Client: The target is a putative DUF2513 protein from Rhodobacterales: MAEMAMWGIDMRRDDELIRKYMFEMEDAPEWVVWFMPDEGDEEGEAKYYHLRLLADEGFLQETGPNGCNFRITNAGHDFIGMMRDEGLWKQMKIRASTVVPRYGLRLLFEVGNAIVRNRLAELGVPLD

My starting antibody Fv is: VH: EVQLVESGGGLVQPGGSLRLSCAASGFTIDDYWMSWVRQAPGKGLEWVATISDSGSEKYYLDSVKGRFTISRDSSKNTLYLQMNSLRAEDTAVYYCAPENPILGGYWGQGTLVTVSS VL: DIQMTQSPSSLSASVGDRVTITCKASQNIYKEVAWYQQKPGKAPKTLIYLASNLQTGVPSRFSGSGSGTDFTLTISSLQPEDFATYFCLQAYGTSDTFGQGTKVEIK

This is the structural model for those sequences.
């Protein structure tokens, strides 16, 4: 089945939606956020898809008897910190795409870690 | 073989519009960040716009923001630059290029846009 | 916007000379610099990415160095085919910015 970008999130991860939803999670008054899409709600289904991808990689934790309860993990907060720096976020995506054209979230995060470590070294901060 | 071919340039009056095309072959443009870069006659290079690999992010030079739109058509593997409200200072050769070091040797040949009354 | 100040604007050198071109960024851009070569009437060609990495197919006489705000492109032994204009590019910010260019002429 071919996926088209004109349908919003057509089963391809959208990194800006990843960023948006993680910011929404951090800004939420609750530590655990319940979310389940209504049937036929394309935007809600796209959101749930992205929340599940974040959970698959350990940036969120999905809990509850039927899932749908999400909280941000420590790694998720680290990822958010990178996302809030627009220049860093852009460079993470460009560099990840240089390594693998269709990179995953884990590679994206590890590229971010590598960039931050290099920047710390340039500023003279010991890495050990 | 990787190839980028720009087209759609020409002579246009101030205030007019043009759409530039960049046909890609040998790679899928949706997999890479793509940019437009221009060069006014006898001048240096100036970045114009970038579209992300997913298409969800677009960045523009301040002086073209609101007038130019970067886009693509995945079915034709083609990058576009819609240029509206053209000004004399937009006169340049326009190049497309990926923002990817592996593809960094593959700039198109350029297409000339002349904005003159 | 991050400004890139490239110097010199032009230089003349003989075949075999060591040539050095510099770029200064208006803020710390770490190693997010690329260098390009452009011959008259041709599209630019990438020489160096991430300050010091040589692009595939580029002769080893080209090298890049620097981090932070000061960056250098070096041609260790200038060849006749190196007569061109050279540009640095910062790719750190959400906007890209080229230096003004350095025209290398052979004496």
């Amino acid at each position: 089945m071919a996926e088209m970008a004109m349908w919003g999130i057509d089963m391809r991860r959208d990194d800006e939606l990843i960023r948006k939803y993680m910011f929404e999670m951090e800004d939420a008054p609750e530590w655990v956020v319940w979310f389940m899409p209504d049937e036929g709600d394309e935007e809600g289904e796209a959101k749930y898809y992205h929340l599940r991808l974040l959970a698959d990689e350990g940036f969120l934790q999905e809990t509850g008897p039927n899932g749908c309860n999400f909280r941000i993990t420590n790694a998720g907060h680290d990822f958010i910190g990178m996302m809030r720096d627009e220049g860093l976020w852009k460079q993470m995506k460009i560099r990840a795409s240089t390594v693998v054209p269709r990179y995953g979230l884990r590679l994206l995060f590890e590229v971010g870690n590598a960039i931050v470590r290099n920047r710390l070294a340039e500023l003279g901060v010991p890495l050990d | 073989e990787v190839q980028l071919v720009e087209s759609g340039g020409g002579l246009v009056q101030p205030g007019g519009s043009l759409r530039l095309s960049c046909a890609a072959s040998g790679f899928t443009i949706d997999d890479y960040w793509m940019s437009w870069v221009r060069q006014a006659p006898g001048k240096g290079l100036e970045w114009v716009a970038t579209i992300s690999d997913s298409g969800s992010e677009k960045y523009y030079l301040d002086s073209v923001k609101g007038r130019f739109t970067i886009s693509r058509d995945s079915s034709k593997n083609t990058l576009y630059l819609q240029m509206n409200s053209l000004r004399a200072e937009d006169t340049a050769v326009y190049y497309c290029a990926p923002e990817n070091p592996i593809l960094g040797g593959y700039w198109g040949q350029g297409t000339l846009v002349t904005v003159s009354s | 916007d991050i400004q890139m100040t490239q110097s010199p604007s032009s230089l003349s050198a003989s075949v075999g000379d060591r040539v050095t071109i510099t770029c200064k960024a208006s803020q710390n851009i770490y190693k997010e610099v690329a260098w390009y070569q452009q011959k008259p009437g041709k599209a630019p060609k990438t020489l160096i990415y991430l300050a010091s990495n040589l692009q595939t197919g580029v002769p080893s006489r080209f090298s890049g160095s620097g981090s932070g705000t000061d960056f250098t492109l070096t041609i260790s032994s200038l060849q006749p085919e190196d007569f061109a204009t050279y540009f640095c590019l910062q790719a750190y910010g959400t906007s890209d910015t080229f230096g003004q260019g350095t025209k290398v002429e052979i004496k």

Where does it sit?

Consultant: Mainly on a helical stretch from E86 to T98, rich in basic residues, flanked by E16, the loop at P101 and R102, and helical R119 and E122. H: and L: mark the antibody's heavy and light chains, each numbered sequentially; unprefixed residues are the target's. All structures and binding effects here are computed rather than measured, and may be mistaken.

Client: H:P101 in CDR-H3 rests against T98. If H:P101Y were made, would binding suffer?

Consultant: No, predicted binding improves, and this becomes the baseline. The tyrosine only grazes R95 and T98, but H:N100 gains hydrogen bonds to S97 and the I94 backbone. Removing proline's constraint may let the loop settle better.

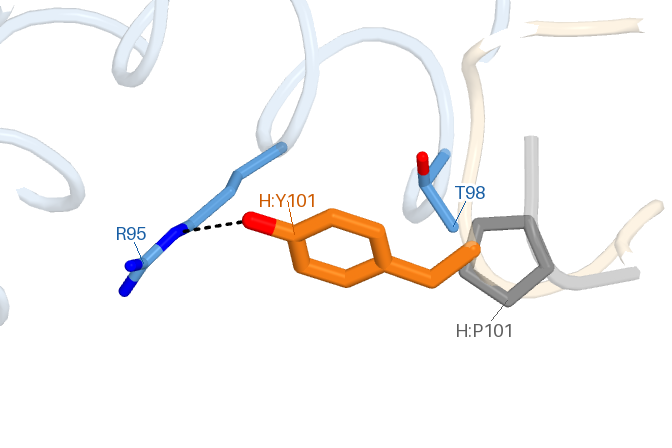
H:P101Y beside R95 and T98, with the old side chain gray, the new one orange and target residues blue. Only one of the repeated predictions is pictured each time, with dashes for its possible hydrogen bonds; the text counts only contacts that most of the models share.

Client: L:Y30 in CDR-L1 lies against R119. Verdict on L:Y30F?

Consultant: Neutral in the model, so the baseline stays. Phenylalanine keeps R119 and also reaches L123, suggesting the hydroxyl is dispensable.

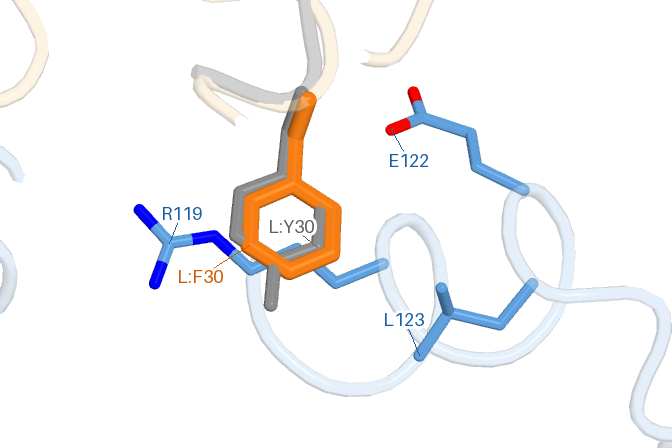
L:Y30F with R119, E122 and L123.

Client: H:S54 in CDR-H2 just brushes R12. Does H:S54G leave binding better or worse?

Consultant: Neither; predicted binding is about equal, and serine stays. Glycine has no steady contact, while L:E32 gains a salt bridge to R119. The serine probably offers little to lose.

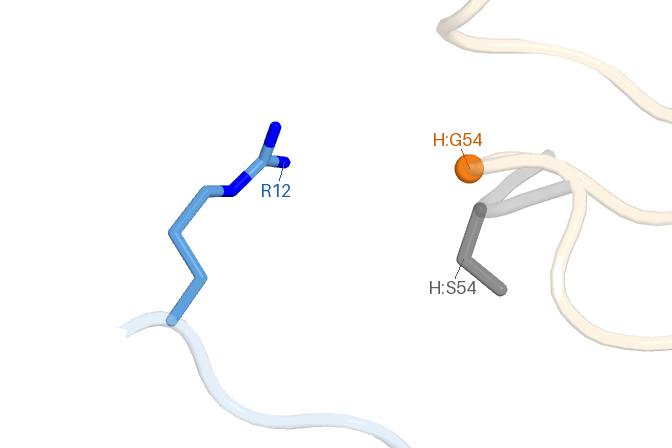
H:S54G near R12.

Client: H:E57 in CDR-H2 forms a salt bridge with K93 but presses against the like-charged E16. Does H:E57L reduce binding?

Consultant: No, it increases predicted binding and joins the baseline. Leucine packs against both E16 and K93. Relieving the repulsion apparently outweighs losing the salt bridge.

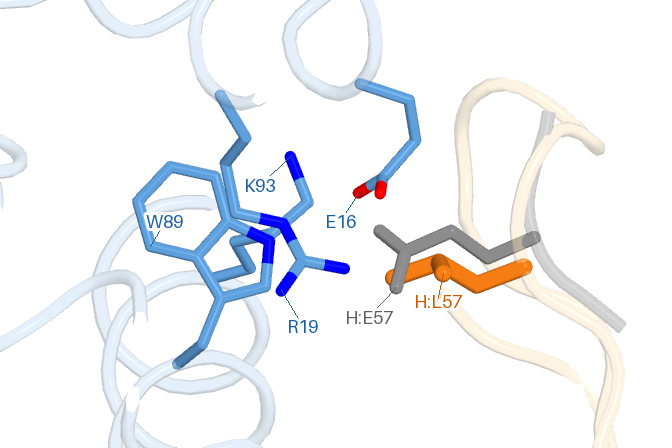
H:E57L among E16, R19, W89 and K93.

Client: H:D31 in CDR-H1 touches P101 and pairs with R102; L:T94 in CDR-L3 touches E86. Would binding suffer with H:D31I/L:T94Y?

Consultant: Yes, badly, in the prediction, so neither is kept. Isoleucine packs against P101 and R102, and tyrosine hydrogen-bonds to E86. Losing the aspartate's salt bridge could be costly, but H:D30 picks up R102, and the two replacements cannot be judged separately.

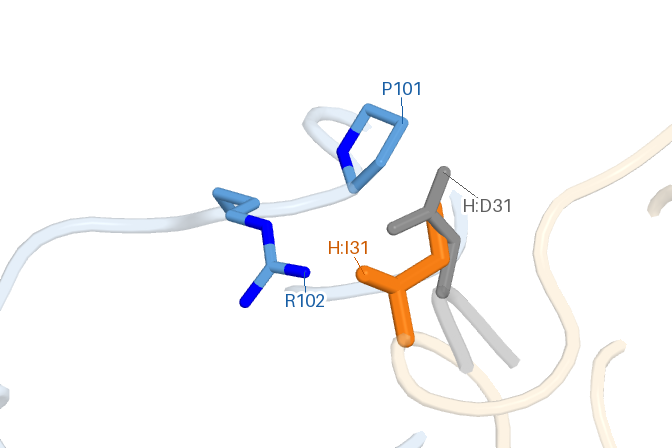
H:D31I with P101 and R102.

Client: In the current baseline, H:S54 has no steady target contact. Verdict on H:S54G here?

Consultant: Predicted to be beneficial, and carried forward. Glycine makes no steady contact either, but H:D53 gains a salt bridge to K93 and a hydrogen bond to Y103, and H:Y32 meets S97. Flexibility may help the loop adjust now that H:L57 is present. A replacement's effect can depend on its neighbours.

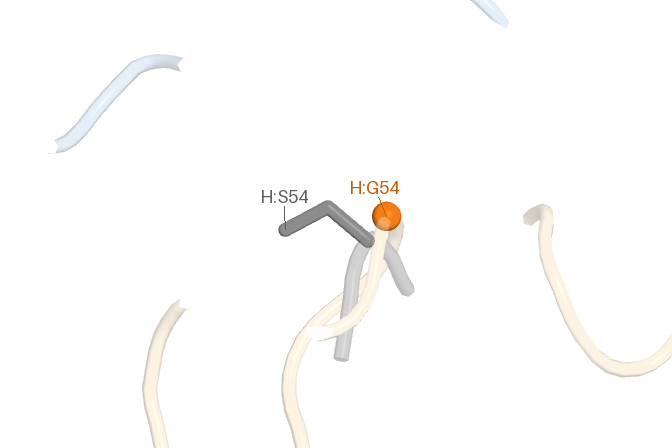
H:S54G, with no target residue close enough to draw.

Client: L:Y92 in CDR-L3 skims G87 and R119. Tell me whether L:Y92S makes binding better or worse.

Consultant: Neither, by the prediction; tyrosine stays. Serine lightly touches those two and Q91, while heavy-chain contacts reshuffle. This ring seems to contribute little.

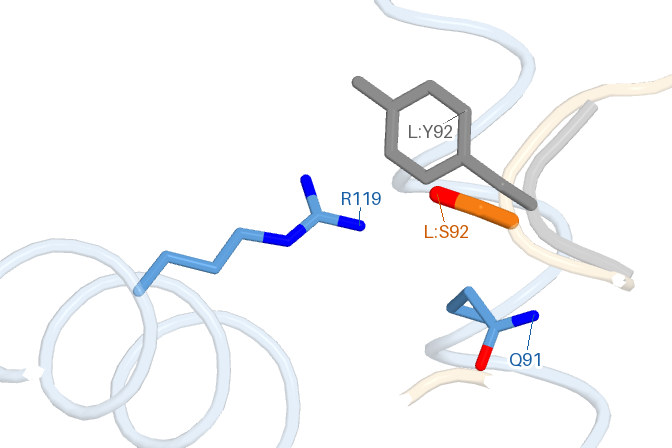
L:Y92S near Q91 and R119.

Client: H:D31 still contacts P101 and R102, and L:Y30 lies against R119 and E122. Does H:D31S/L:Y30L reduce binding?

Consultant: Yes, predicted binding falls sharply, and the pair is dropped. Serine retains only P101 and leucine only R119. The missing salt bridge, the missing ring or both could be responsible.

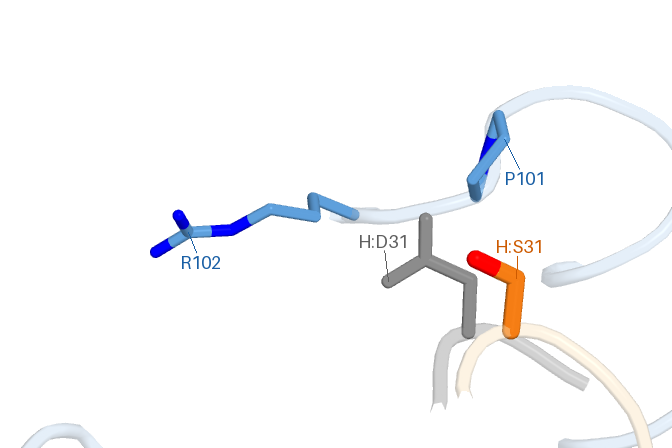
H:D31S with P101 and R102.

Client: If L:Y30V alone replaced that ring against R119 and E122, would binding suffer?

Consultant: Yes, a large loss is predicted, so tyrosine remains. Valine touches N118 and R119, but neither it nor L:K31 packs against E122. Since phenylalanine is tolerated, this helix probably needs a broad aromatic face, which a short branched side chain cannot supply.

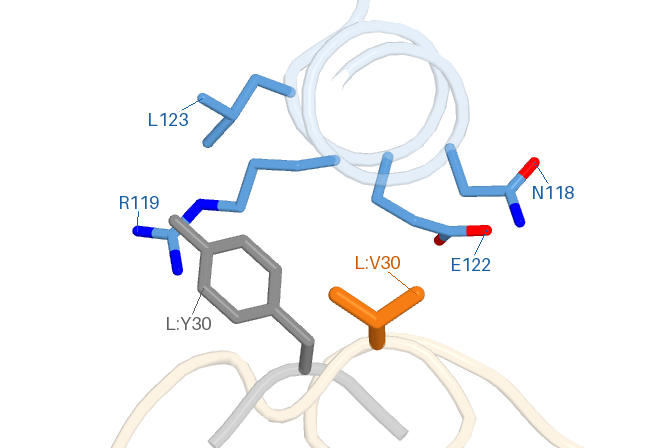
L:Y30V with N118, R119, E122 and L123.

Client: H:N100 in CDR-H3 hydrogen-bonds to S97, T98 and the I94 backbone. Verdict on H:N100Q?

Consultant: Computed as neutral, and not adopted. Glutamine loses those bonds and only brushes K90, Q91 and I94. However, H:E99 gains a salt bridge to K90, and both it and H:I102 pack against I94, which may compensate.

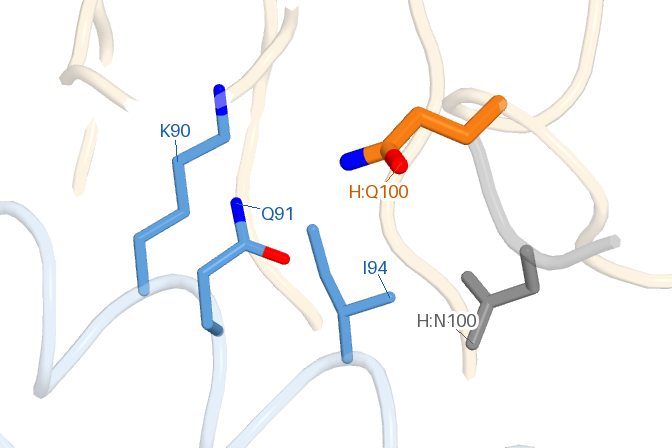
H:N100Q with K90, Q91 and I94, the old binder laid onto the new pose.

Client: L:K31 in CDR-L1 leans on E122. Is binding better or worse with L:K31M?

Consultant: Neither; it looks about equal in the model, and lysine stays. Methionine grazes N118 and E122, while L:S67 gains a hydrogen bond to E122. The positive charge appears unnecessary.

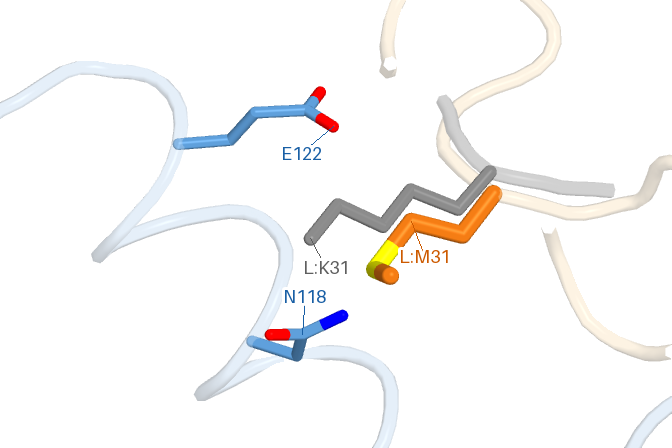
L:K31M near N118 and E122.

Client: L:G93 in CDR-L3 hydrogen-bonds to K90 through its backbone. Does L:G93W reduce binding?

Consultant: No, predicted binding holds, and the baseline is unchanged. Tryptophan preserves that bond and adds packing against E86 and G87. There seems to be room for bulk but little reward for it.

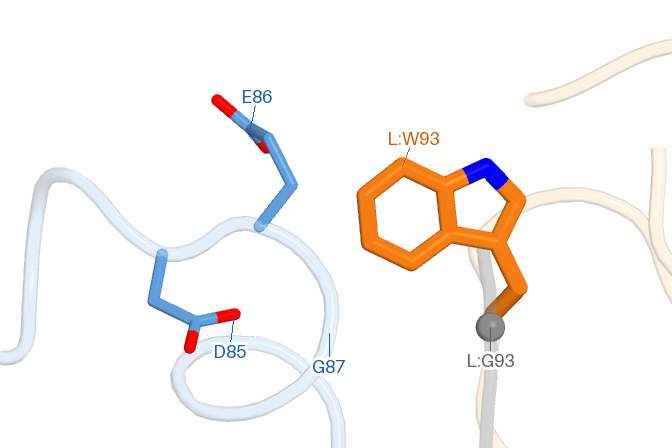
L:G93W beside D85, E86 and G87.

Client: H:L57 sits against E16 and K93. If H:L57Y were made, would binding suffer?

Consultant: Yes, it is predicted to weaken, so leucine stays. Tyrosine keeps both contacts and adds packing and hydrogen bonds with W89 and the D15 backbone region, while H:Y59 loses its hydrogen bond to E86. The ring may disturb its neighbours, though the contacts do not clearly explain the decline.

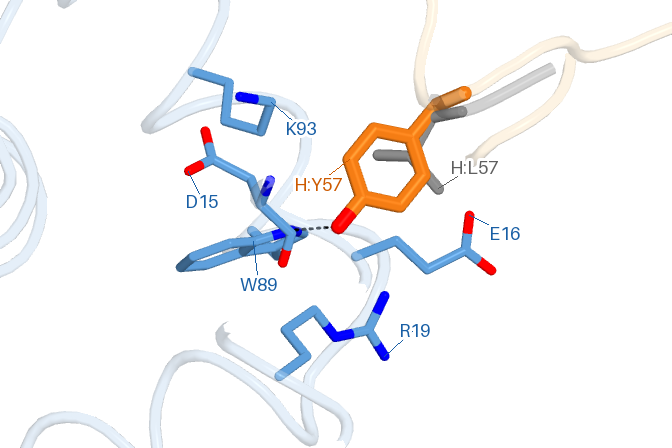
H:L57Y among D15, E16, R19, W89 and K93.

Client: H:W33 in CDR-H1 covers K90, K93 and I94; L:A91 in CDR-L3 makes a backbone hydrogen bond to Q91. Verdict on H:W33Y/L:A91T?

Consultant: Beneficial in the prediction, and both enter the baseline. Tyrosine keeps K90 and K93, and threonine keeps the backbone bond. H:S52 and the H:G54 backbone gain hydrogen bonds to E16, while H:D53 leaves Y103. The smaller ring might let CDR-H2 shift, but neither replacement can be credited alone.

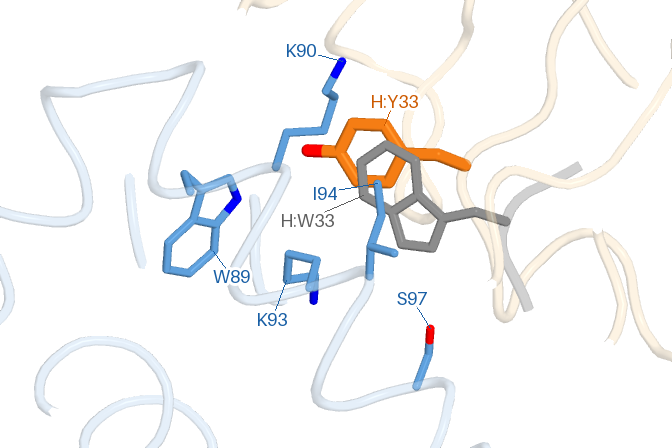
H:W33Y with W89, K90, K93, I94 and S97.

Client: H:S56 in CDR-H2 hydrogen-bonds to E16 through both backbone and side chain. Tell me whether H:S56N is better or worse.

Consultant: Neither; modelled binding is much the same, and serine stays. Asparagine makes both bonds too, so either small polar residue seems to serve.

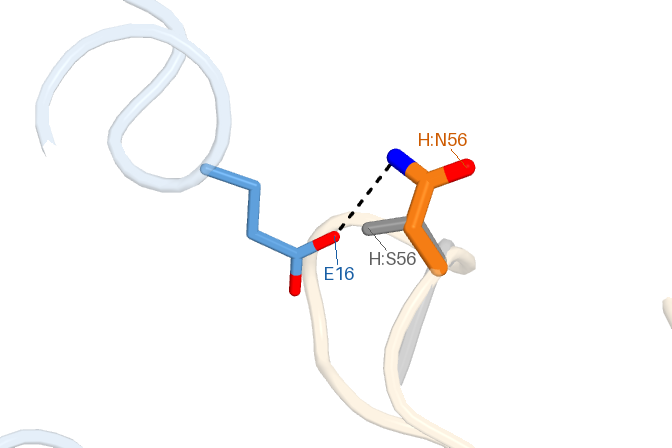
H:S56N beside E16.

Client: H:D53 in CDR-H2 pairs with K93 but sits near the acidic D15 and E16. Does H:D53K reduce binding?

Consultant: Yes, greatly, according to the prediction, so aspartate stays. Lysine packs against Y103, the salt bridge disappears, and H:S52, H:G54 and H:G55 all lose their hydrogen bonds to E16. Pairing with K93 probably positions the loop, which would matter more than relieving the nearby repulsion.

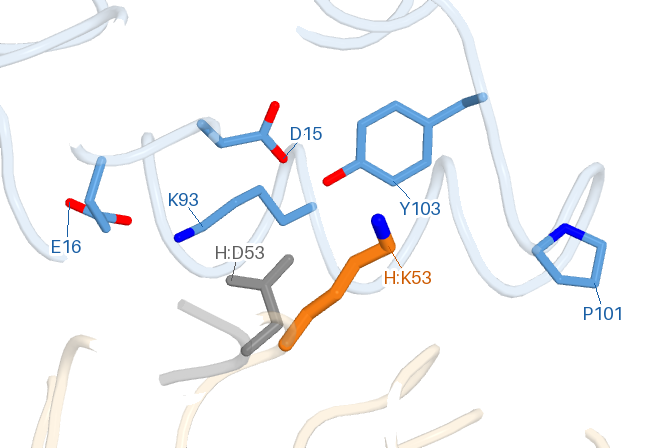
H:D53K with D15, E16, K93, P101 and Y103.

Client: Which design comes out best overall?

Consultant: The one carrying H:W33Y/H:S54G/H:E57L/H:P101Y/L:A91T, predicted to bind far better than the start, with a confidently modelled interface: VH: EVQLVESGGGLVQPGGSLRLSCAASGFTIDDYYMSWVRQAPGKGLEWVATISDGGSLKYYLDSVKGRFTISRDSSKNTLYLQMNSLRAEDTAVYYCAPENYILGGYWGQGTLVTVSS VL: DIQMTQSPSSLSASVGDRVTITCKASQNIYKEVAWYQQKPGKAPKTLIYLASNLQTGVPSRFSGSGSGTDFTLTISSLQPEDFATYFCLQTYGTSDTFGQGTKVEIK

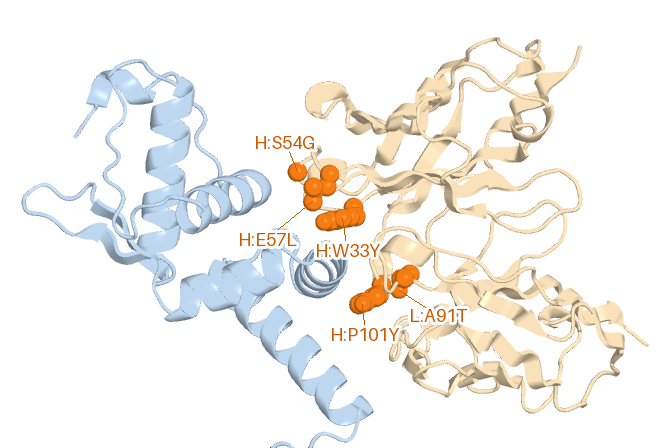
The whole final complex, target pale blue and binder pale orange, with side chains that differ from the start as orange spheres.

Client: What does this target want from a binder?

Consultant: The predictions favor acidic partners for its basic residues: H:D53 for K93, and probably H:D31 for R102, although that aspartate is only ever replaced as part of a pair. L:D96 and L:E32 likewise meet K90 and R95, but their importance is untested.

They also favor aromatics against the helices: tyrosine or phenylalanine at L:30 by R119, H:Y101 over I94, R95 and T98, and H:Y33, alongside L:T91, against K90 and K93. Around E16, they favor a compact CDR-H2 offering hydrogen bonds, with glycine at H:54, a small polar residue at H:56 and leucine at H:57.

The choices to avoid are lysine at H:53, valine at L:30, and glutamate or tyrosine at H:57. L:31, L:92 and L:93 tolerate the replacements tried, and extra contacts alone do not reliably improve predicted binding.